How can a small helical protein grip a surface that mixes hydrophobic side chains, charged groups and exposed backbone? Binding strips water from all three, and polar groups that lose it generally need new partners. That is the problem at this site on a WYL domain-containing protein from Actinomycetes, approached here with a 90-residue minibinder. All structures and outcomes below come from computed models, not from measurements.

Target sequence: MNTWPCQAEVILDRPAHEVIPYVRDGLVEALDSSRSRLQLGAWSWAGLAATLARWDADIEVVSPAELRAAFADLADRAKRAAGSGPAVRPLGE

Starting binder: GSLEEYEHMAQQNTNQFINLTKLRKKDGLTKKLKKAVLQRFKDLLKEIEEAIKIHKEAVKEFPELKKNLEALIEYAKEIKKIIKEDEANQ

Modelled complex:
Amino acid sequence: MNTWPCQAEVILDRPAHEVIPYVRDGLVEALDSSRSRLQLGAWSWAGLAATLARWDADIEVVSPAELRAAFADLADRAKRAAGSGPAVRPLGE
Amino acid sequence: GSLEEYEHMAQQNTNQFINLTKLRKKDGLTKKLKKAVLQRFKDLLKEIEEAIKIHKEAVKEFPELKKNLEALIEYAKEIKKIIKEDEANQ
């Protein structure tokens, strides 16, 4: 059933039995004892990236490019939260 | 609720049934992992039995949900069989 506008395929560095309970609007396949292939969707790319980022594990985006872009945006926000530097455009300008 | 909400519930249970049956079929599962999978099937059975209860009422208003109800009943039967088999092999 394709009920979500943002659909993606990823490989997550977590065993399938740990992932399945949290992926209810998608399919999970064990690639091996430590990695899972996920086909899942969400209402937004930012939301999907955030959902996947909940795991403390490496993620490979198989498709699509929009999810990769969302992860790049997330990485920028995470870097700013960690205090790596000010935003390129300061607030109030 | 709404027809879309009932159909979504059935789809989520279908996804979980597919996910767990695929995992169960993998070769080389450790005893610890087999036990975890068995517990997941027990949890899913409870959820599907609740979904069946809800759908039995919902089909009175939305007869088109009858195919979803039939699928949920079949999933419950298969899960009960899986639980019985896997407990016997522990």
């Amino acid at each position: 059933m394709n009920t979500w506008p943002c659909q993606a395929e990823v490989i997550l560095d977590r065993p399938a039995h740990e992932v399945i309970p949290y992926v209810r609007d998608g399919l999970v396949e064990a690639l091996d004892s430590s990695r899972s292939r996920l086909q899942l969707g969400a209402w937004s790319w930012a939301g999907l990236a955030a959902t996947l980022a909940r795991w403390d594990a490496d993620i490979e985006v198989v498709s699509p490019a929009e999810l990769r872009a969302a992860f790049a945006d997330l990485a920028d926000r995470a870097k700013r939260a960690a205090g790596s530097g000010p935003a390129v455009r300061p607030l109030g300008e | 609720g709404s027809l879309e909400e009932y159909e979504h519930m059935a789809q989520q249970n279908t996804n979980q049934f597919i996910n767990l049956t695929k995992l169960r079929k993998k070769d080389g599962l450790t005893k610890k992992l087999k036990k975890a999978v068995l517990q997941r099937f027990k949890d899913l059975l409870k959820e599907i039995e609740e979904a069946i209860k809800i759908h039995k009422e919902a089909v009175k208003e939305f007869p088109e949900l009858k195919k979803n109800l039939e699928a949920l009943i079949e999933y419950a039967k298969e899960i009960k069989k899986i639980i019985k088999e896997d407990e016997a092999n522990q």

The starting binder is the initial running best. Each design makes one mutation in the running best and is compared with it.

Q: What does L20Y, in the binder's first helix, do?

A: It is predicted to be very damaging. Tyrosine touches the target's Ile20, as leucine did, but elsewhere the binder's His8 loses its hydrogen bond to the target's Asp25. The larger ring may shift the helix without gaining a new partner.

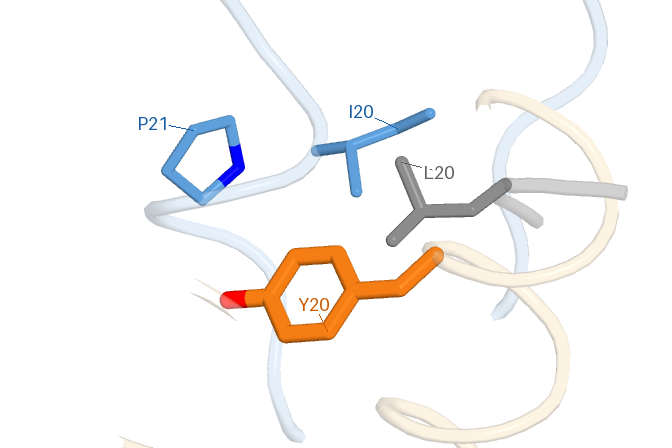
L20Y beside target Ile20 and Pro21, with the old side chain gray, the new one orange and target residues blue. Only one of the repeated predictions is pictured each time, with dashes for its possible hydrogen bonds; the description keeps to bonds found in a majority of the models.

Q: How does H8S, earlier in the same helix, fare?

A: The predicted effect is negative. Histidine rests against the target's Asp25 and hydrogen-bonds to it, whereas serine makes no lasting contact. Serine can donate a hydrogen bond too, but is probably too short to reach.

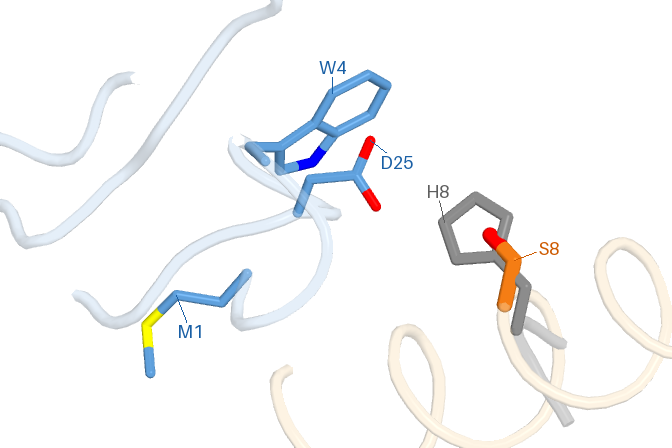
H8S with target Met1, Trp4 and Asp25.

Q: What happens with L23M, toward the far end of that helix?

A: The mutation is predicted to destabilize the complex. Leucine fits against Ala16, His17 and Ile20 on a target helix, and methionine keeps only the last two. Both are hydrophobic, so leucine's branched shape seems to matter.

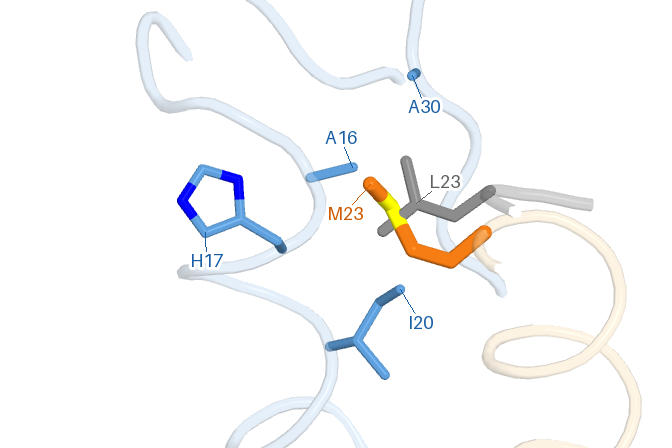
L23M with target Ala16, His17, Ile20 and Ala30.

Q: What about G28F, in the loop between the binder's first two helices?

A: This is predicted to be advantageous. Glycine has no side chain and no steady contact, while phenylalanine lies against the target's Ala30, Asp32 and Ser33. The ring likely helps by covering additional surface. G28F joins the running best.

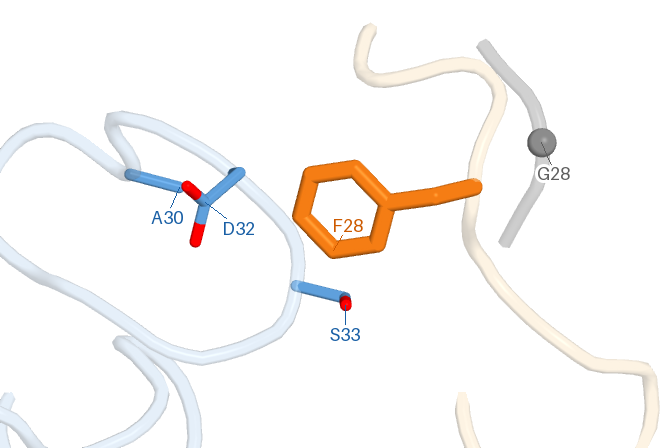
G28F with target Ala30, Asp32 and Ser33.

Q: How does the first helix respond to N19A?

A: The predicted effect is strongly negative. Asparagine hydrogen-bonds to the backbone of the target's Gly26 and Val28 and nestles against Ile20, Leu27 and Val28. Alanine retains only the Ile20 contact. Binder residues Asn15, Gln16 and Leu23 also lose contacts, although Leu33 gains one with the target's Ser33. The amide, able both to donate and to accept hydrogen bonds, appears to anchor the helix.

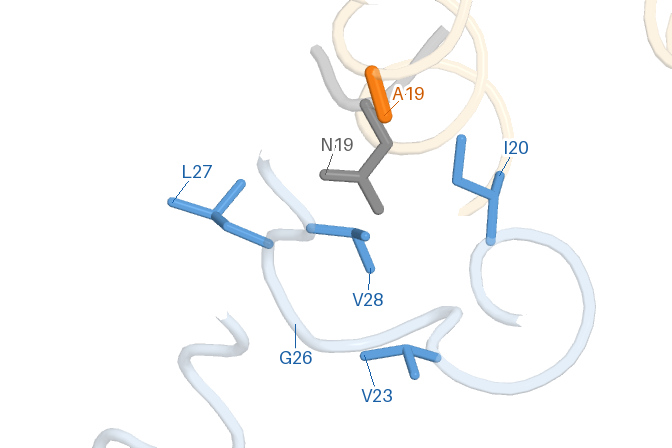
N19A with target Ile20, Val23, Gly26, Leu27 and Val28.

Q: What comes of A36I, in the binder's second helix?

A: It is predicted to stabilize the complex. Alanine makes no consistent contact, but isoleucine reaches the target's His17, which the binder's Leu23 and Leu33 already touch. The added bulk plausibly completes the packing around that ring. The running best now carries G28F and A36I.

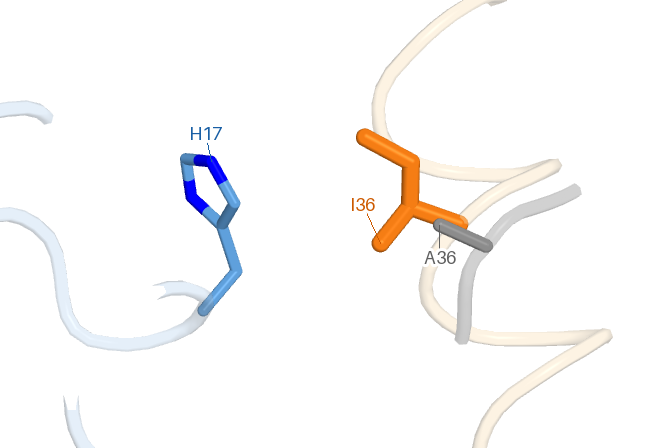
A36I with target His17.

Q: How does L23R compare with the running best?

A: It is predicted to be severely damaging. Leucine sat against the target's Ala16, His17 and Ile20, but with arginine no reliable bound arrangement emerges, so new contacts cannot be described. A long, charged side chain probably suits this largely nonpolar patch poorly. The running best is unchanged.

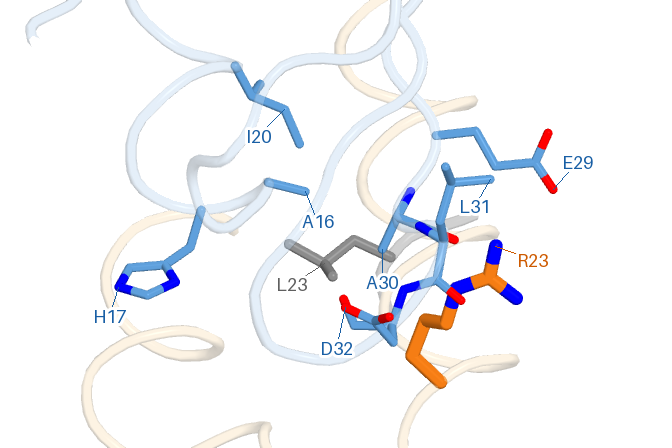
L23R, laid onto the earlier design's pose, with target Ala16, His17, Ile20 and Glu29 through Asp32.

Q: What does G1P do at the binder's amino terminus?

A: The mutation is predicted to be tolerated, with no real change. Neither glycine nor proline engages the target, so a stiffer chain end likely has little to influence. It is not carried forward.

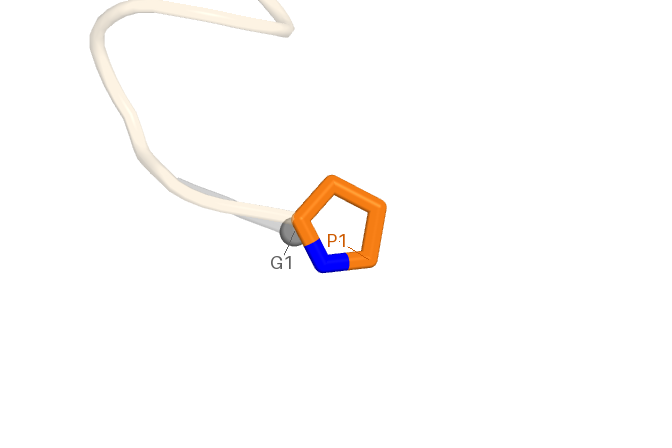
G1P, with no target residue close enough to be drawn.

Q: And E47W, in the second helix?

A: The predicted effect is neutral. Glutamate forms a salt bridge with the target's Arg24, which tryptophan only grazes. That ion pair may contribute little, as is common where water competes for the charges. The running best keeps glutamate.

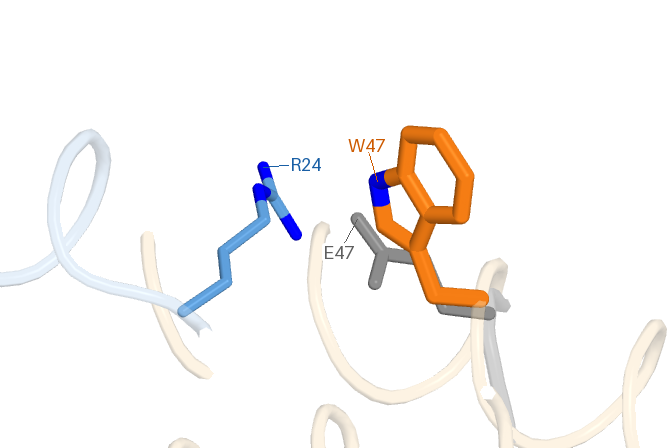
E47W with target Arg24.

Q: What follows from L33I, also in the second helix?

A: It is predicted to be tolerated, without a gain. Both isomers lean on the target's His17, suggesting that the position of the branch matters little here. Leucine stays.

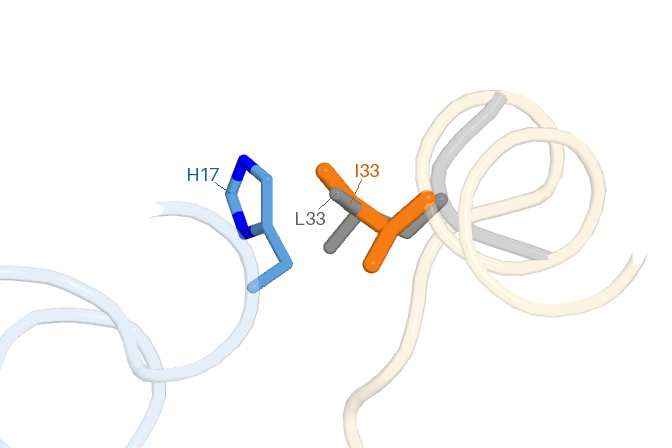
L33I with target His17.

Q: How does the loop take F28Y?

A: Predicted stability is about the same. Tyrosine covers the target's Ala30, Asp32 and Ser33 just as phenylalanine does, so the shared ring seems to be what counts. A salt bridge between the binder's Lys26 and the target's Glu29 disappears at no evident cost. Phenylalanine is retained.

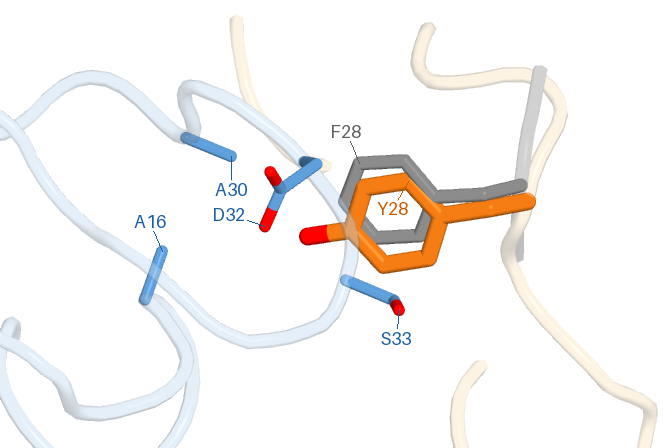
F28Y with target Ala16, Ala30, Asp32 and Ser33.

Q: What is the result of Q16N, in the first helix?

A: This design is predicted to destabilize the complex. Glutamine hydrogen-bonds to the backbone of the target's Ile20 and Val23 and lies along Arg24. Asparagine merely brushes Ile20 and Arg24. With one methylene fewer, the same amide apparently falls short of those partners and finds no replacement.

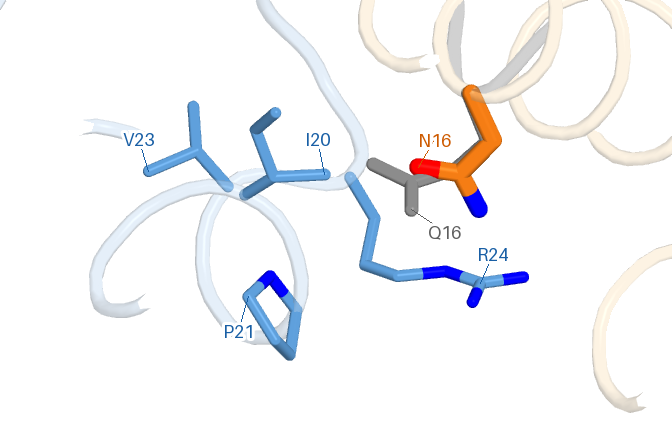
Q16N with target Ile20, Pro21, Val23 and Arg24.

Q: What about E4Q, near the start of that helix?

A: The predicted effect is negligible. Neither side chain holds a contact with the target, which probably explains why removing the charge makes no difference. The mutation is not kept.

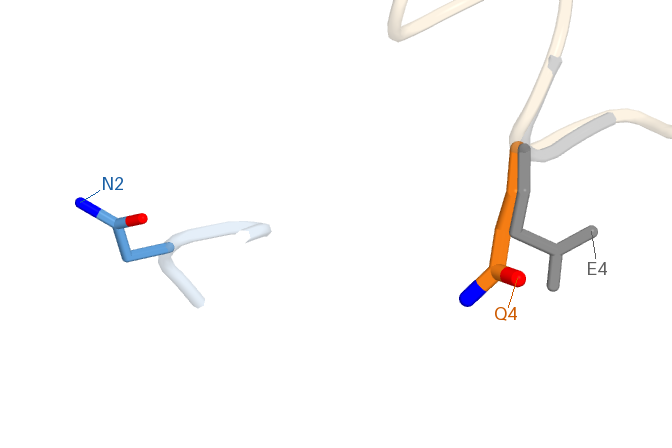
E4Q with target Asn2.

Q: How does Q16T fare?

A: It is predicted to be tolerated, roughly matching the running best. Threonine gives up glutamine's backbone hydrogen bonds but forms one with the target's Arg24. The binder's Asn13 also bonds to Arg24, and its Gln12 settles against the target's Asp25, while its Ile18 slips off the target's Leu27. The new contacts may offset the losses, so a short side chain can serve here. Glutamine remains in place.

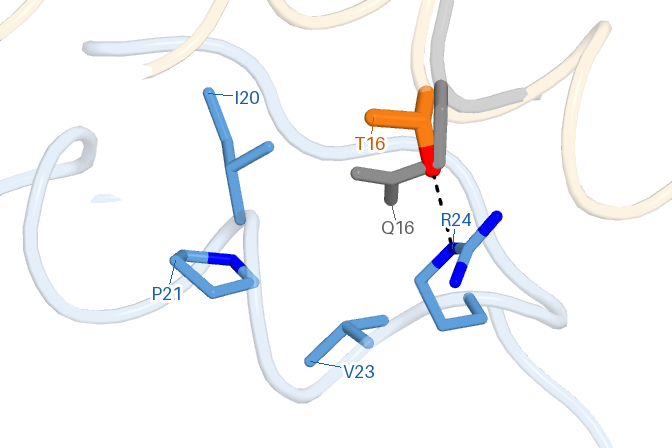
Q16T with target Ile20, Pro21, Val23 and Arg24.

Q: What does I18A do in the first helix?

A: The mutation is predicted to destabilize the complex greatly. Isoleucine presses against Leu27 on a target strand, which alanine hardly reaches. The binder's His8, Asn15 and Lys26 each lose an interaction, though its Gln12 gains packing against the target's Asp25. Since Q16T loses the Leu27 contact without predicted harm, the cost probably also reflects this wider loosening.

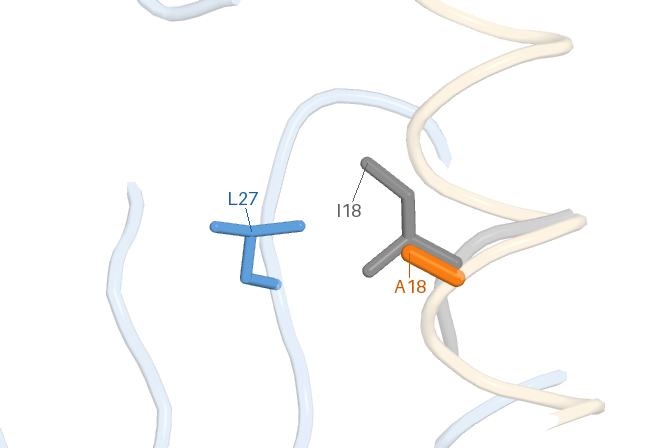
I18A with target Leu27.

Q: What happens with F28T in the loop?

A: The predicted effect is negative. Threonine keeps none of the ring's contacts with the target's Ala30, Asp32 and Ser33, and a new contact between the binder's His8 and the target's Trp4 does not make up for it. The binder's Lys26 loses its salt bridge, but that also happens with F28Y, so the missing ring is the likelier cause.

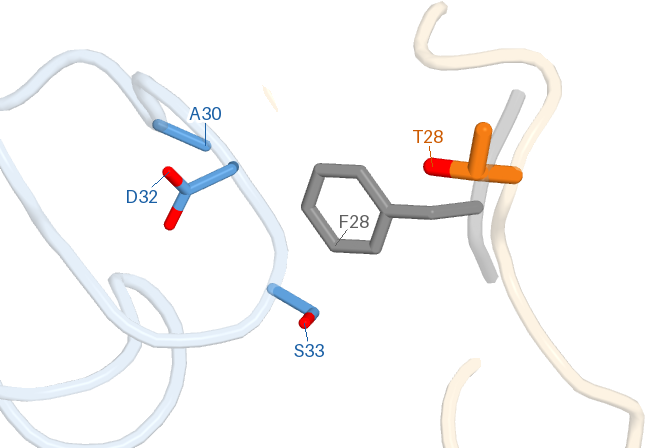
F28T with target Ala30, Asp32 and Ser33.

Q: How does N19A fare now that the running best includes A36I?

A: Again it is predicted to be highly damaging. Alanine cannot supply asparagine's hydrogen bonds to the backbone of the target's Gly26 and Val28, and this time the model finds no trustworthy placement for the binder. The extra packing on the target's His17 seems unable to substitute.

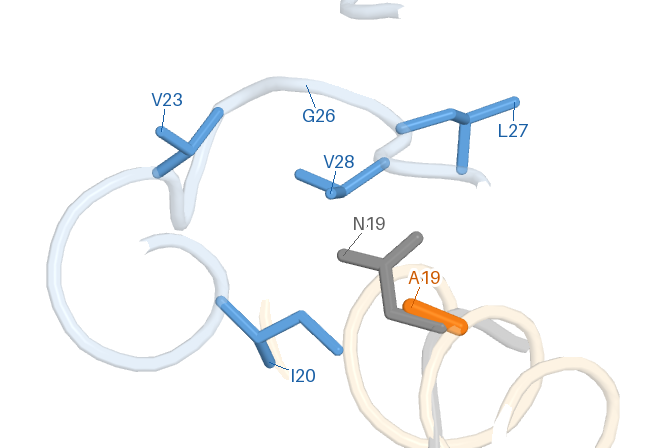
N19A, laid onto the earlier design's pose, with target Ile20, Val23, Gly26, Leu27 and Val28.

Q: What comes of Q16F?

A: The predicted effect is sharply negative. Phenylalanine touches the target's Pro21, Val23 and Arg24 but cannot replace glutamine's hydrogen bonds. The binder's Asn15 and Ile18 come away from the target's Leu27, and its Lys26 loses packing on the target's Ala30, while its Gln12 gains some on the target's Asp25. The ring may both crowd the site and leave backbone groups without partners.

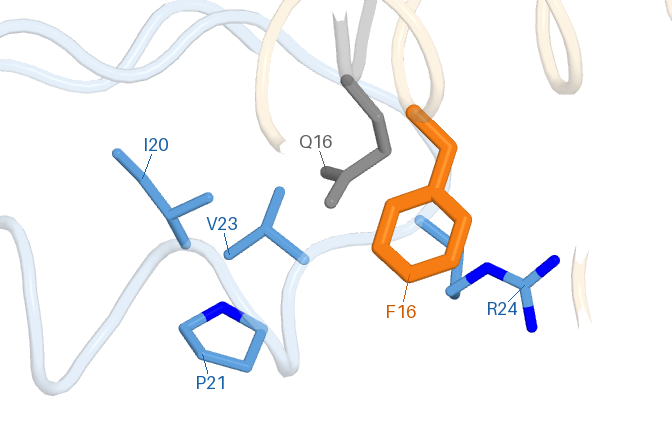
Q16F with target Ile20, Pro21, Val23 and Arg24.

The best design overall combines G28F and A36I. It is predicted to form a far more favorable complex than the starting binder, with a confidently modelled interface.

Final binder: GSLEEYEHMAQQNTNQFINLTKLRKKDFLTKKLKKIVLQRFKDLLKEIEEAIKIHKEAVKEFPELKKNLEALIEYAKEIKKIIKEDEANQ

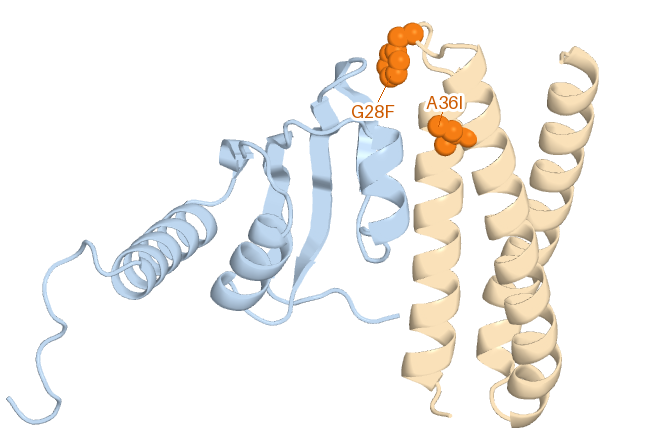
The whole final complex, with the target pale blue, the binder pale orange and the side chains that differ from the start as orange spheres.

Q: What does this target want from a binder?

A: The predictions favor a first helix that pairs well-placed hydrogen bonds with fitted hydrophobic side chains. On the polar side, the binder's Asn19 bonds to the backbone of the target's Gly26 and Val28, and the binder's His8 reaches the target's Asp25. Binder position 16 does best with a side chain that finds a hydrogen-bond partner, as glutamine and threonine do. On the nonpolar side, the models favor the binder's Ile18 against the target's Leu27, and its Leu20 and Leu23 against the target helix bearing Ile20.

Beyond that helix, they favor an aromatic ring at binder position 28, over the target's Ala30, Asp32 and Ser33. Around the target's His17, they favor isoleucine at binder position 36 and accept leucine or isoleucine at 33. Binder positions 1, 4 and 47 tolerate the mutations tried.

In the binder, the predictions argue against cutting back the side chains at 8, 18, 19 or 28, placing asparagine or phenylalanine at 16 or tyrosine at 20, and trading Leu23 for methionine or, especially, arginine.